Q: The target is a bacterial mannose-6-phosphate isomerase-like protein of the cupin superfamily: MILSPSSPADADARDAFIRGVLPGVPDDVLVRFARALRAPLDELAAVAELVLDKPYGRNHVLVAGGEYGLSLAVLLPGRSTSLHAHELRREVFCVRTGVLSLTRGDLQVRIGAGELDHSTPGEPHALANEGDEVLEVLEIFSPALLDDKVRISDRYDRALGKVTREQ

The starting design is a 79-residue minibinder: MARRFRNSREELRELVEEAIAIPGDLDEYEPESDDELRAYFERNGRNLAKFYIRRGLLEPDEEVENEFISLFVEAARRR

Predicted structure:
């Protein structure tokens, strides 16, 4: 069983939620998360390691290839991610602007600016923008393996011992 | 234009195979035309080329970059 969505009163409460999902997260990653939460979108897009166009909008990979990753997902009104699961990854979602409709497991949750929720390994989830404004969701996750999502078949034992790609 | 490529063709194909997985599926995308779909793949291909250059995996050479993007667009259209 997992945490309920959070409406933290301050940065300490927010960081506590993140540590509840990602217990080993370093302080410097939390500092980067906090900066990304407040920074203008055009500044984040300019410094992103990778910016990908998606059917829902755009994803800005801010930190990749390490134990922890940081991404900003921008979802246009009426758009959503696919419903997917990760074998290893835990994720925390924090809304910058707009309202996130998050499907995870059997739950559907709606959270607004400054609020958080999460996903755990094996849990199907989808992020949706059911509103009329652009939705911005900052994501912090571990591990930051790019191919974790596309390898959902159970060849896990063979692939896990032989993962050699870098991000 | 028969200049040497520092990345071999085999290396480019391997990078493209990895890169195809990164943008994800086209679920729920409804482009208005083939030109729009091609432009979508080209934008992601250019961003992926910059990503690989930054990581030292793709040579920062216009001919090599254009070949990578062309191979990526071709592979993405086949998915």
């Amino acid at each position: 069983m997992i945490l309920s969505p959070s409406s933290p009163a301050d940065a300490d409460a927010r960081d506590a939620f993140i540590r509840g999902v990602l217990p080993g997260v370093p302080d410097d990653v939390l500092v980067r998360f906090a900066r990304a939460l407040r920074a203008p979108l055009d500044e984040l897009a300019a410094v992103a390691e990778l910016v990908l166009d998606k059917p829902y909008g755009r994803n800005h990979v801010l930190v990749a290839g390490g134990e922890y990753g940081l991404s900003l997902a921008v979802l246009l009104p009426g758009r959503s991610t696919s419903l997917h699961a990760h074998e290893l990854r835990r994720e925390v979602f924090c809304v910058r602007t707009g309202v996130l409709s998050l499907t995870r497991g059997d739950l559907q949750v709606r959270i607004g600016a400054g609020e958080l929720d999460h996903s755990t390994p094996g849990e199907p989830h989808a992020l949706a923008n059911e509103g009329d404004e652009v939705l911005e969701v900052l994501e912090i996750f571990s591990p930051a393996l790019l191919d974790d999502k596309v390898r959902i078949s159970d060849r896990y034992d063979r692939a896990l011992g032989k993962v050699t790609r870098e991000q | 234009m028969a200049r040497r490529f520092r990345n071999s063709r085999e290396e480019l194909r391997e990078l493209v195979e990895e890169a195809i997985a990164i943008p994800g599926d086209l679920d729920e995308y409804e482009p208005e035309s083939d030109d729009e779909l091609r432009a979508y793949f080209e934008r992601n291909g250019r961003n992926l080329a910059k990503f690989y250059i930054r990581r030292g995996l793709l040579e920062p050479d216009e001919e090599v970059e254009n070949e990578f993007i062309s191979l990526f667009v071709e592979a993405a259209r086949r998915r």

Where do they meet?

A: The binder's second helix lies along the target strand from E49 to D53, while its first helix and the following loop reach target L146, K54 and P55. All structures and binding effects here are predicted by computation, not measured in a laboratory.

Q: What does L48A do in the binder's second helix?

A: This mutant underperforms the start in silico by a wide margin. Binder L48 rests against target L50 and L52, and with alanine there is no reliable pose. The small side chain probably leaves that hydrophobic patch unfilled.

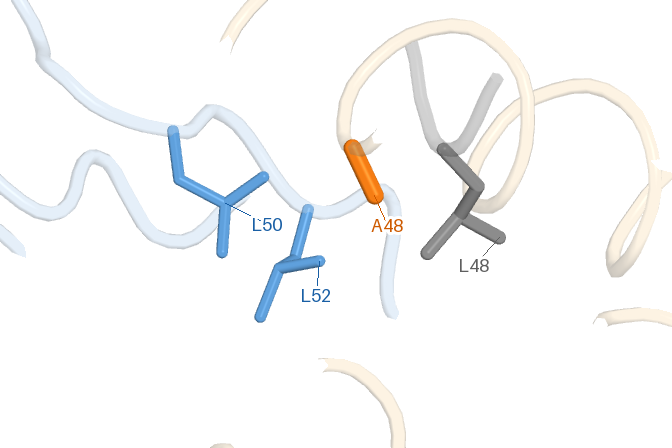
L48A beside target L50 and L52, with the old side chain gray, the new one orange and target residues blue. Here and below, any dashes link polar atoms that lie close in one sampled model; the text goes by what most predictions agree on, which may be fewer bonds.

Q: And Y29P, in the loop after the first helix?

A: It scores about level, so the start remains the running best. The tyrosine packs against target P55, whereas proline only grazes it in a shifted pose. That packing appears dispensable.

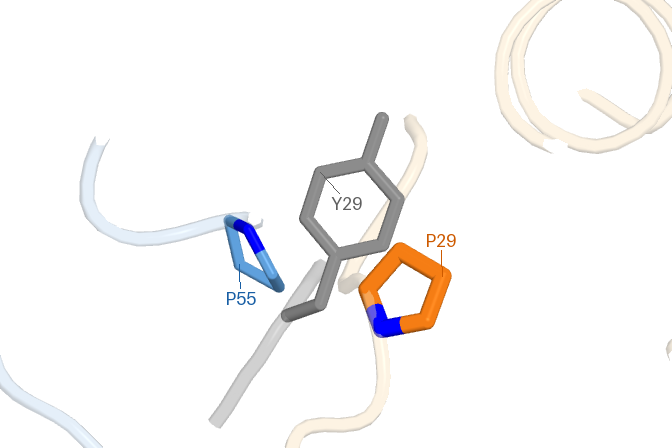
Y29P near target P55, with the old binder overlaid on the new pose.

Q: What about E18H, in the first helix?

A: The calculation favors it, and it becomes the running best. The glutamate has no consistent target contact; histidine brushes target D147 as the pose moves. Removing a negative charge near an aspartate may help.

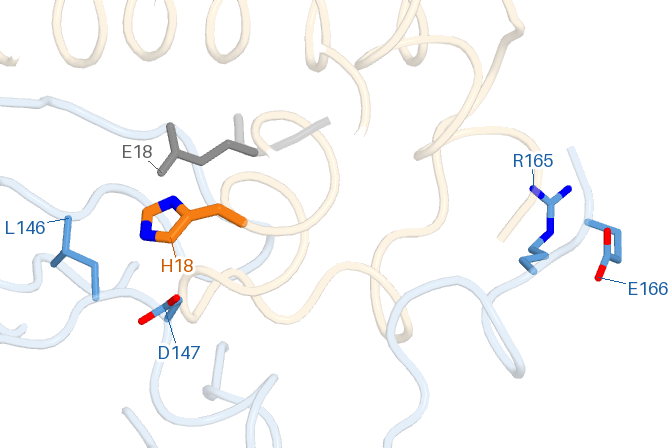
E18H with target L146, D147, R165 and E166.

Q: How do the loop substitutions G24S and E28L fare together?

A: The pair outperforms the running best in silico, and both are kept. Binder position 24 stays in faint contact with target K54 and P55. The pose shifts, and L28 lies against target T81 as well as S82, which E28 already touches. Broader packing could help, but neither substitution is tested alone.

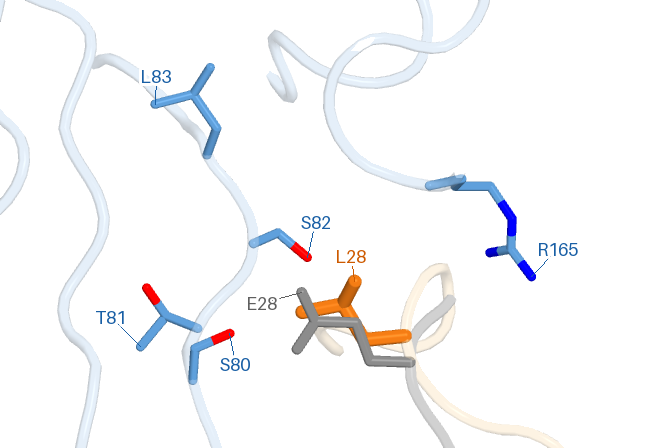
E28L beside the target segment from S80 to L83, and R165.

Q: What comes of I22V, in the first helix?

A: It is inferior by the score and is dropped. Valine still meets target L146, but the pose changes and binder D27 loses its hydrogen bond to target S82. Isoleucine's extra carbon may help seat the binder.

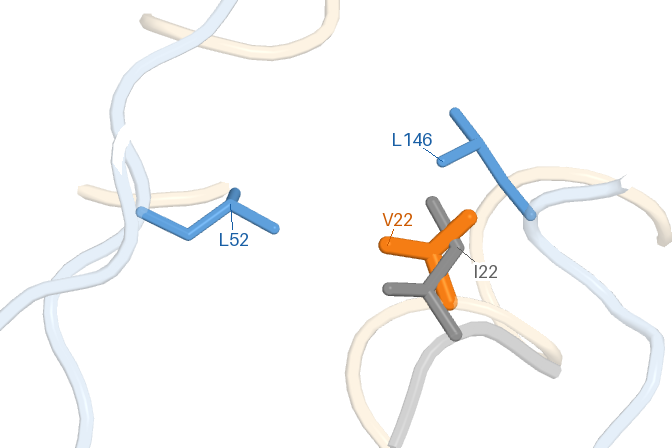
I22V with target L52 and L146.

Q: And N47F, in the second helix?

A: The calculation strongly disfavors it, so asparagine stays. Binder N47 hydrogen-bonds to the backbone of target V51, while phenylalanine can only lean on that residue. The binder shifts, and its N44 comes away from target L52. This exposed strand backbone seems to need a polar partner.

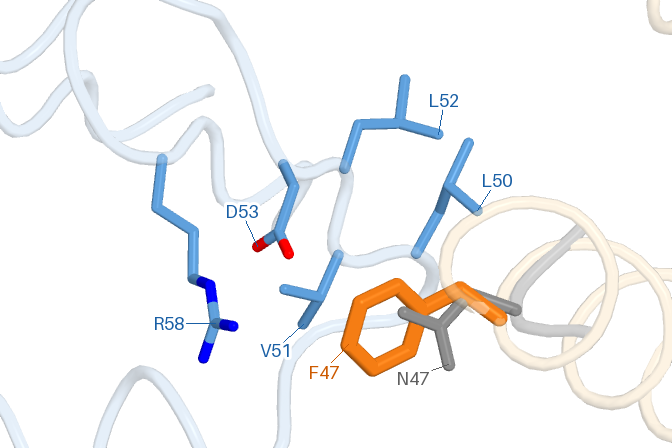
N47F along target L50 to D53, with R58.

Q: What happens with S24I in the loop plus L48W in the second helix?

A: This mutant falls far below the running best in silico. Binder I24 just reaches target P55, losing serine's slight contact with K54, and W48 still sits on target L50 and L52. In the altered pose, binder D25 gains a salt bridge to target R151 but leaves Y56, and both D25 and D27 lose hydrogen bonds to target S82. Tryptophan may be too bulky, though I24 could also be responsible.

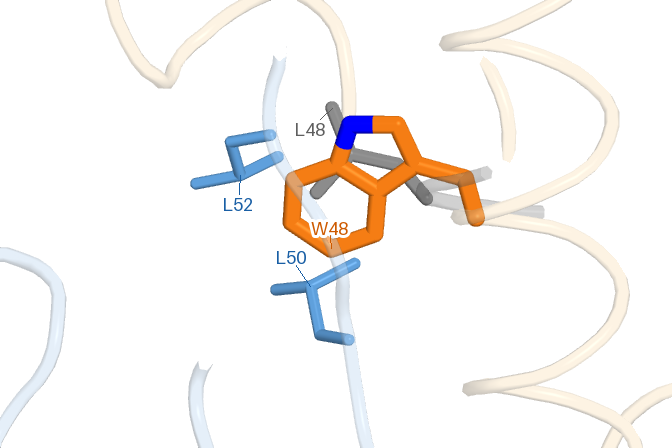
L48W against target L50 and L52.

Q: How about L26Y with D27S, both in the loop?

A: They are disfavored by the calculation and set aside. The pose moves, and neither new residue holds a target contact. Binder L26 only skims target P55, so losing D27's hydrogen bond to target S82 is a plausible cost, though the effects are not separated.

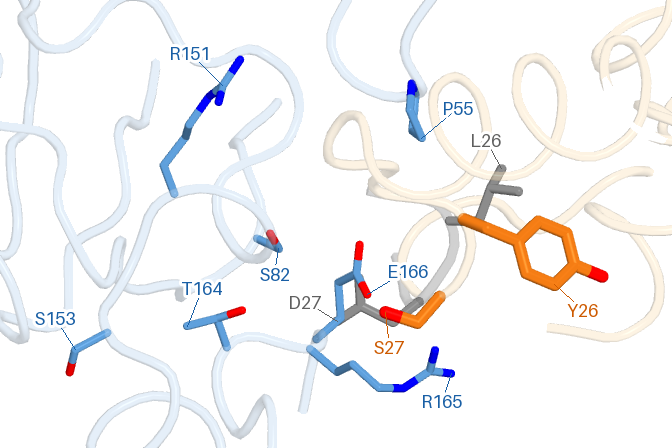
L26Y and D27S amid target residues including P55, S82 and R151.

Q: And D25E, L26N and D27T in the same loop?

A: The mutant is far inferior by the score, leaving the running best unchanged. Binder D25 nestles against target P55, Y56 and T81 and hydrogen-bonds to S82. In a shifted pose, the longer E25 gives up that packing, forms a salt bridge with target K54 and bonds to S82 through its own backbone. Binder N26 packs against target P55, but T27 loses the S82 bond. The new contacts apparently cannot replace those of the aspartates.

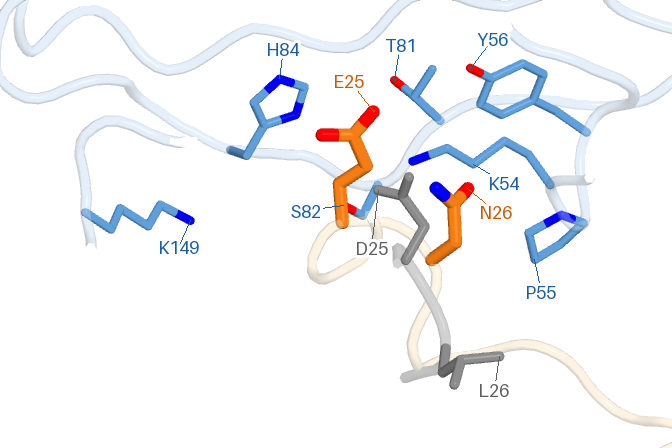
D25E and L26N with target residues including K54, P55, Y56, T81 and S82.

Q: What does P23A do at the end of the first helix?

A: It outperforms the running best in silico and takes its place. Binder P23 has a backbone hydrogen bond to target K54, whereas alanine only lightly touches L52 and K54. As the pose adjusts, binder S24 takes over the backbone bond and also packs against and hydrogen-bonds to target K149, while binder D25 leaves target P55, Y56 and T81. Removing the rigid ring may let the loop settle differently.

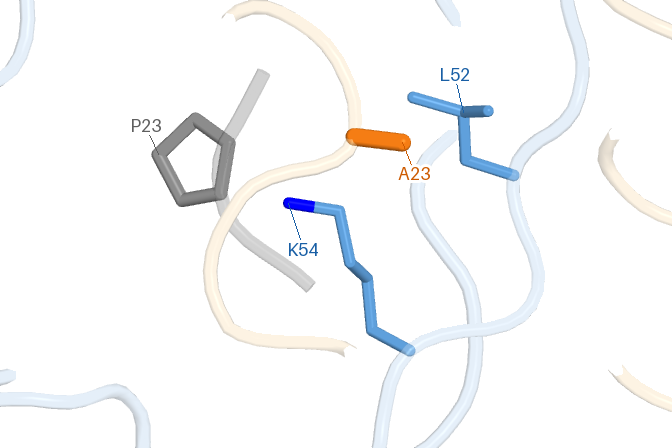
P23A near target L52 and K54, with the old binder overlaid on the new pose.

Q: What of A2P near the N-terminus, I20L in the first helix and E62A in the third?

A: The calculation is essentially indifferent, and they are not carried forward. None of these positions makes a lasting target contact, before or after. Binder A23 packs closer to target L52, without evident benefit.

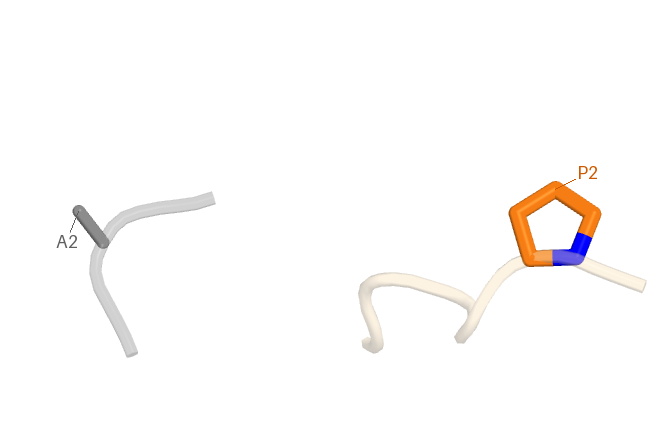
A2P, with the old binder overlaid on the new pose and no target residue near enough to draw.

Q: And N7L, in the N-terminal loop?

A: It roughly ties the running best by the score and is not adopted. Neither side chain engages the target. Binder N47 stops packing against target V51, seemingly at little cost.

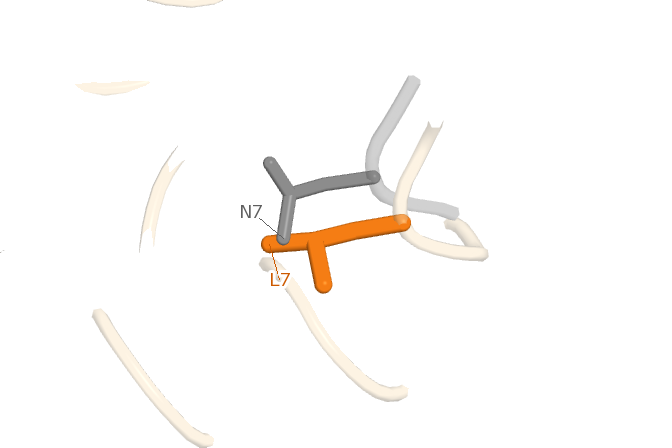
N7L, with no target residue close enough to show.

Q: How does A23T fare with N44E in the second helix?

A: The pair underperforms heavily in silico and is discarded. Binder N44 hydrogen-bonds to the backbone of target D53; glutamate loses that bond and puts a negative charge beside the aspartate, probably causing repulsion. Binder T23 grazes only target L52. The pose shifts, and binder I22 and D25 bond to target K54 while S24 loses its hold on K54 and K149. Either substitution may contribute.

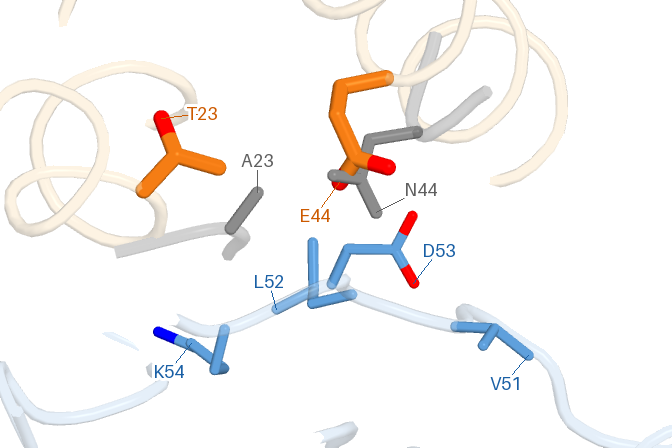
N44E and A23T beside target V51 to K54.

Q: What about D25T in the loop, with Y40F and F51V in the second helix?

A: This mutant is strongly disfavored, so the running best stands. No trustworthy pose emerges. In the running best, binder D25 bonds to target S82 and forms salt bridges with K149 and R151, Y40 hydrogen-bonds to the target's D53 backbone, and F51 covers target E49, L50 and L146. Removing the charge, the hydroxyl and the ring could each do harm.

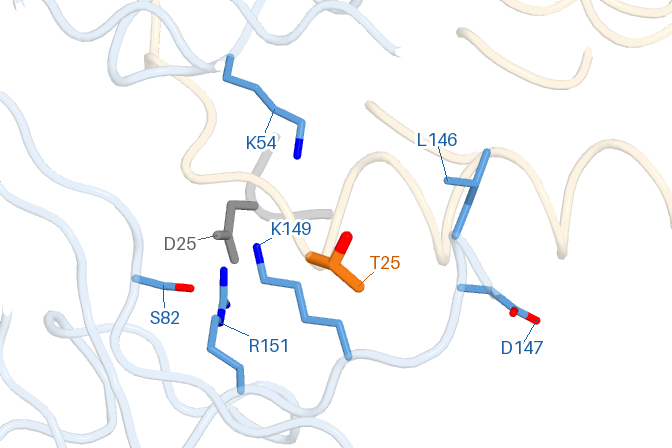
D25T overlaid on the earlier design's pose, with target residues including S82, K149 and R151.

Q: And prolines in the loop and second helix, S24P and L48P?

A: They are much inferior by the score and are not kept. The complex has no dependable placement. Proline lacks the hydroxyl and backbone NH that binder S24 can offer near target K149 and K54. At binder position 48 it probably distorts the helix and uncovers target L50 and L52.

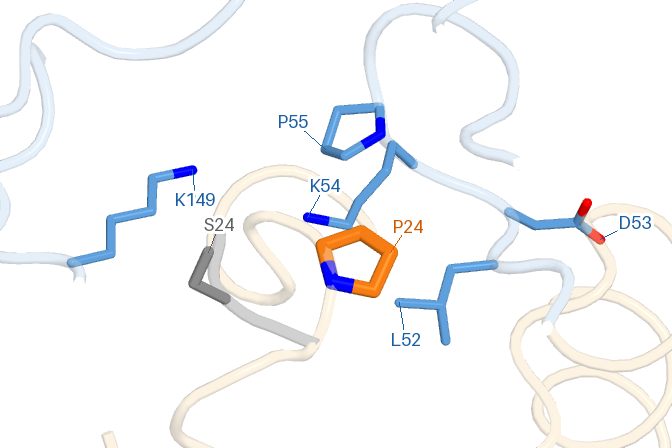
S24P overlaid on the earlier design's pose, with target L52 to P55 and K149.

Q: What results from A19G in the first helix, with Y52F and R55Q in the second?

A: The calculation favors this mutant, making it the running best. Binder positions 19 and 52 stay clear of the target. Binder R55's salt bridge with target E49 and packing against A64 give way to a glancing glutamine contact with E49. Elsewhere, binder H18 gains a hydrogen bond to target D147, A23 takes the backbone bond to target K54, and S24 bonds to K54 through its side chain. These gains may outweigh the loss, but no single substitution can be credited.

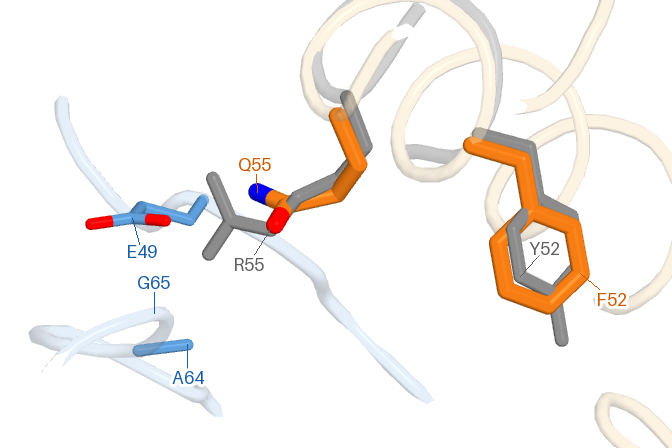
R55Q and Y52F with target E49, A64 and G65.

Q: Which design is best overall?

A: That last mutant, which far outperforms the start in silico and has a confidently predicted interface. It carries E18H, A19G, P23A, G24S, E28L, Y52F and R55Q: MARRFRNSREELRELVEHGIAIASDLDLYEPESDDELRAYFERNGRNLAKFFIRQGLLEPDEEVENEFISLFVEAARRR

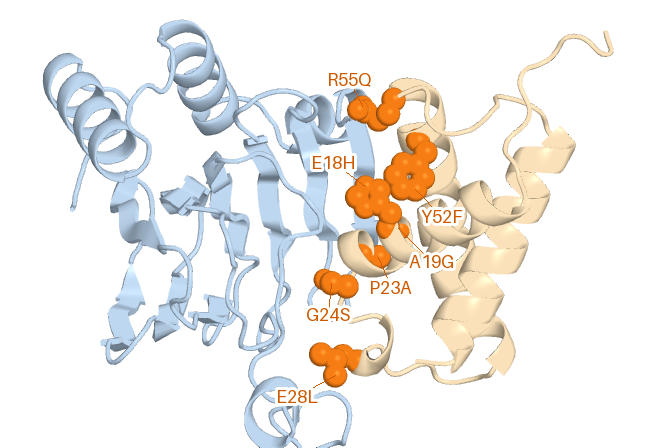
The final complex, target pale blue and binder pale orange, with side chains that differ from the start as orange spheres.

Q: What does this target want from a binder?

A: The predictions favor hydrophobic cover beside precise polar pairing. Binder L48 fits target L50 and L52, with F51 alongside, and isoleucine suits position 22 against target L146 better than valine. Binder Y40, N44 and N47 supply hydrogen bonds to the target backbone at D53 and V51, while binder R43 pairs with D53's charge.

Around the binder's loop, the favored set is H18 by target D147, a small A23 and polar S24 by K54 and K149, aspartates at 25 and 27 facing the basic patch of K149 and R151, and L28 against P55. Several of these preferences rest on combined substitutions.

The calculation argues against shrinking binder L48 or making position 47 aromatic. With less certainty, it also disfavors tryptophan or proline at 48, an acid at 44 beside target D53, and replacing the loop aspartates.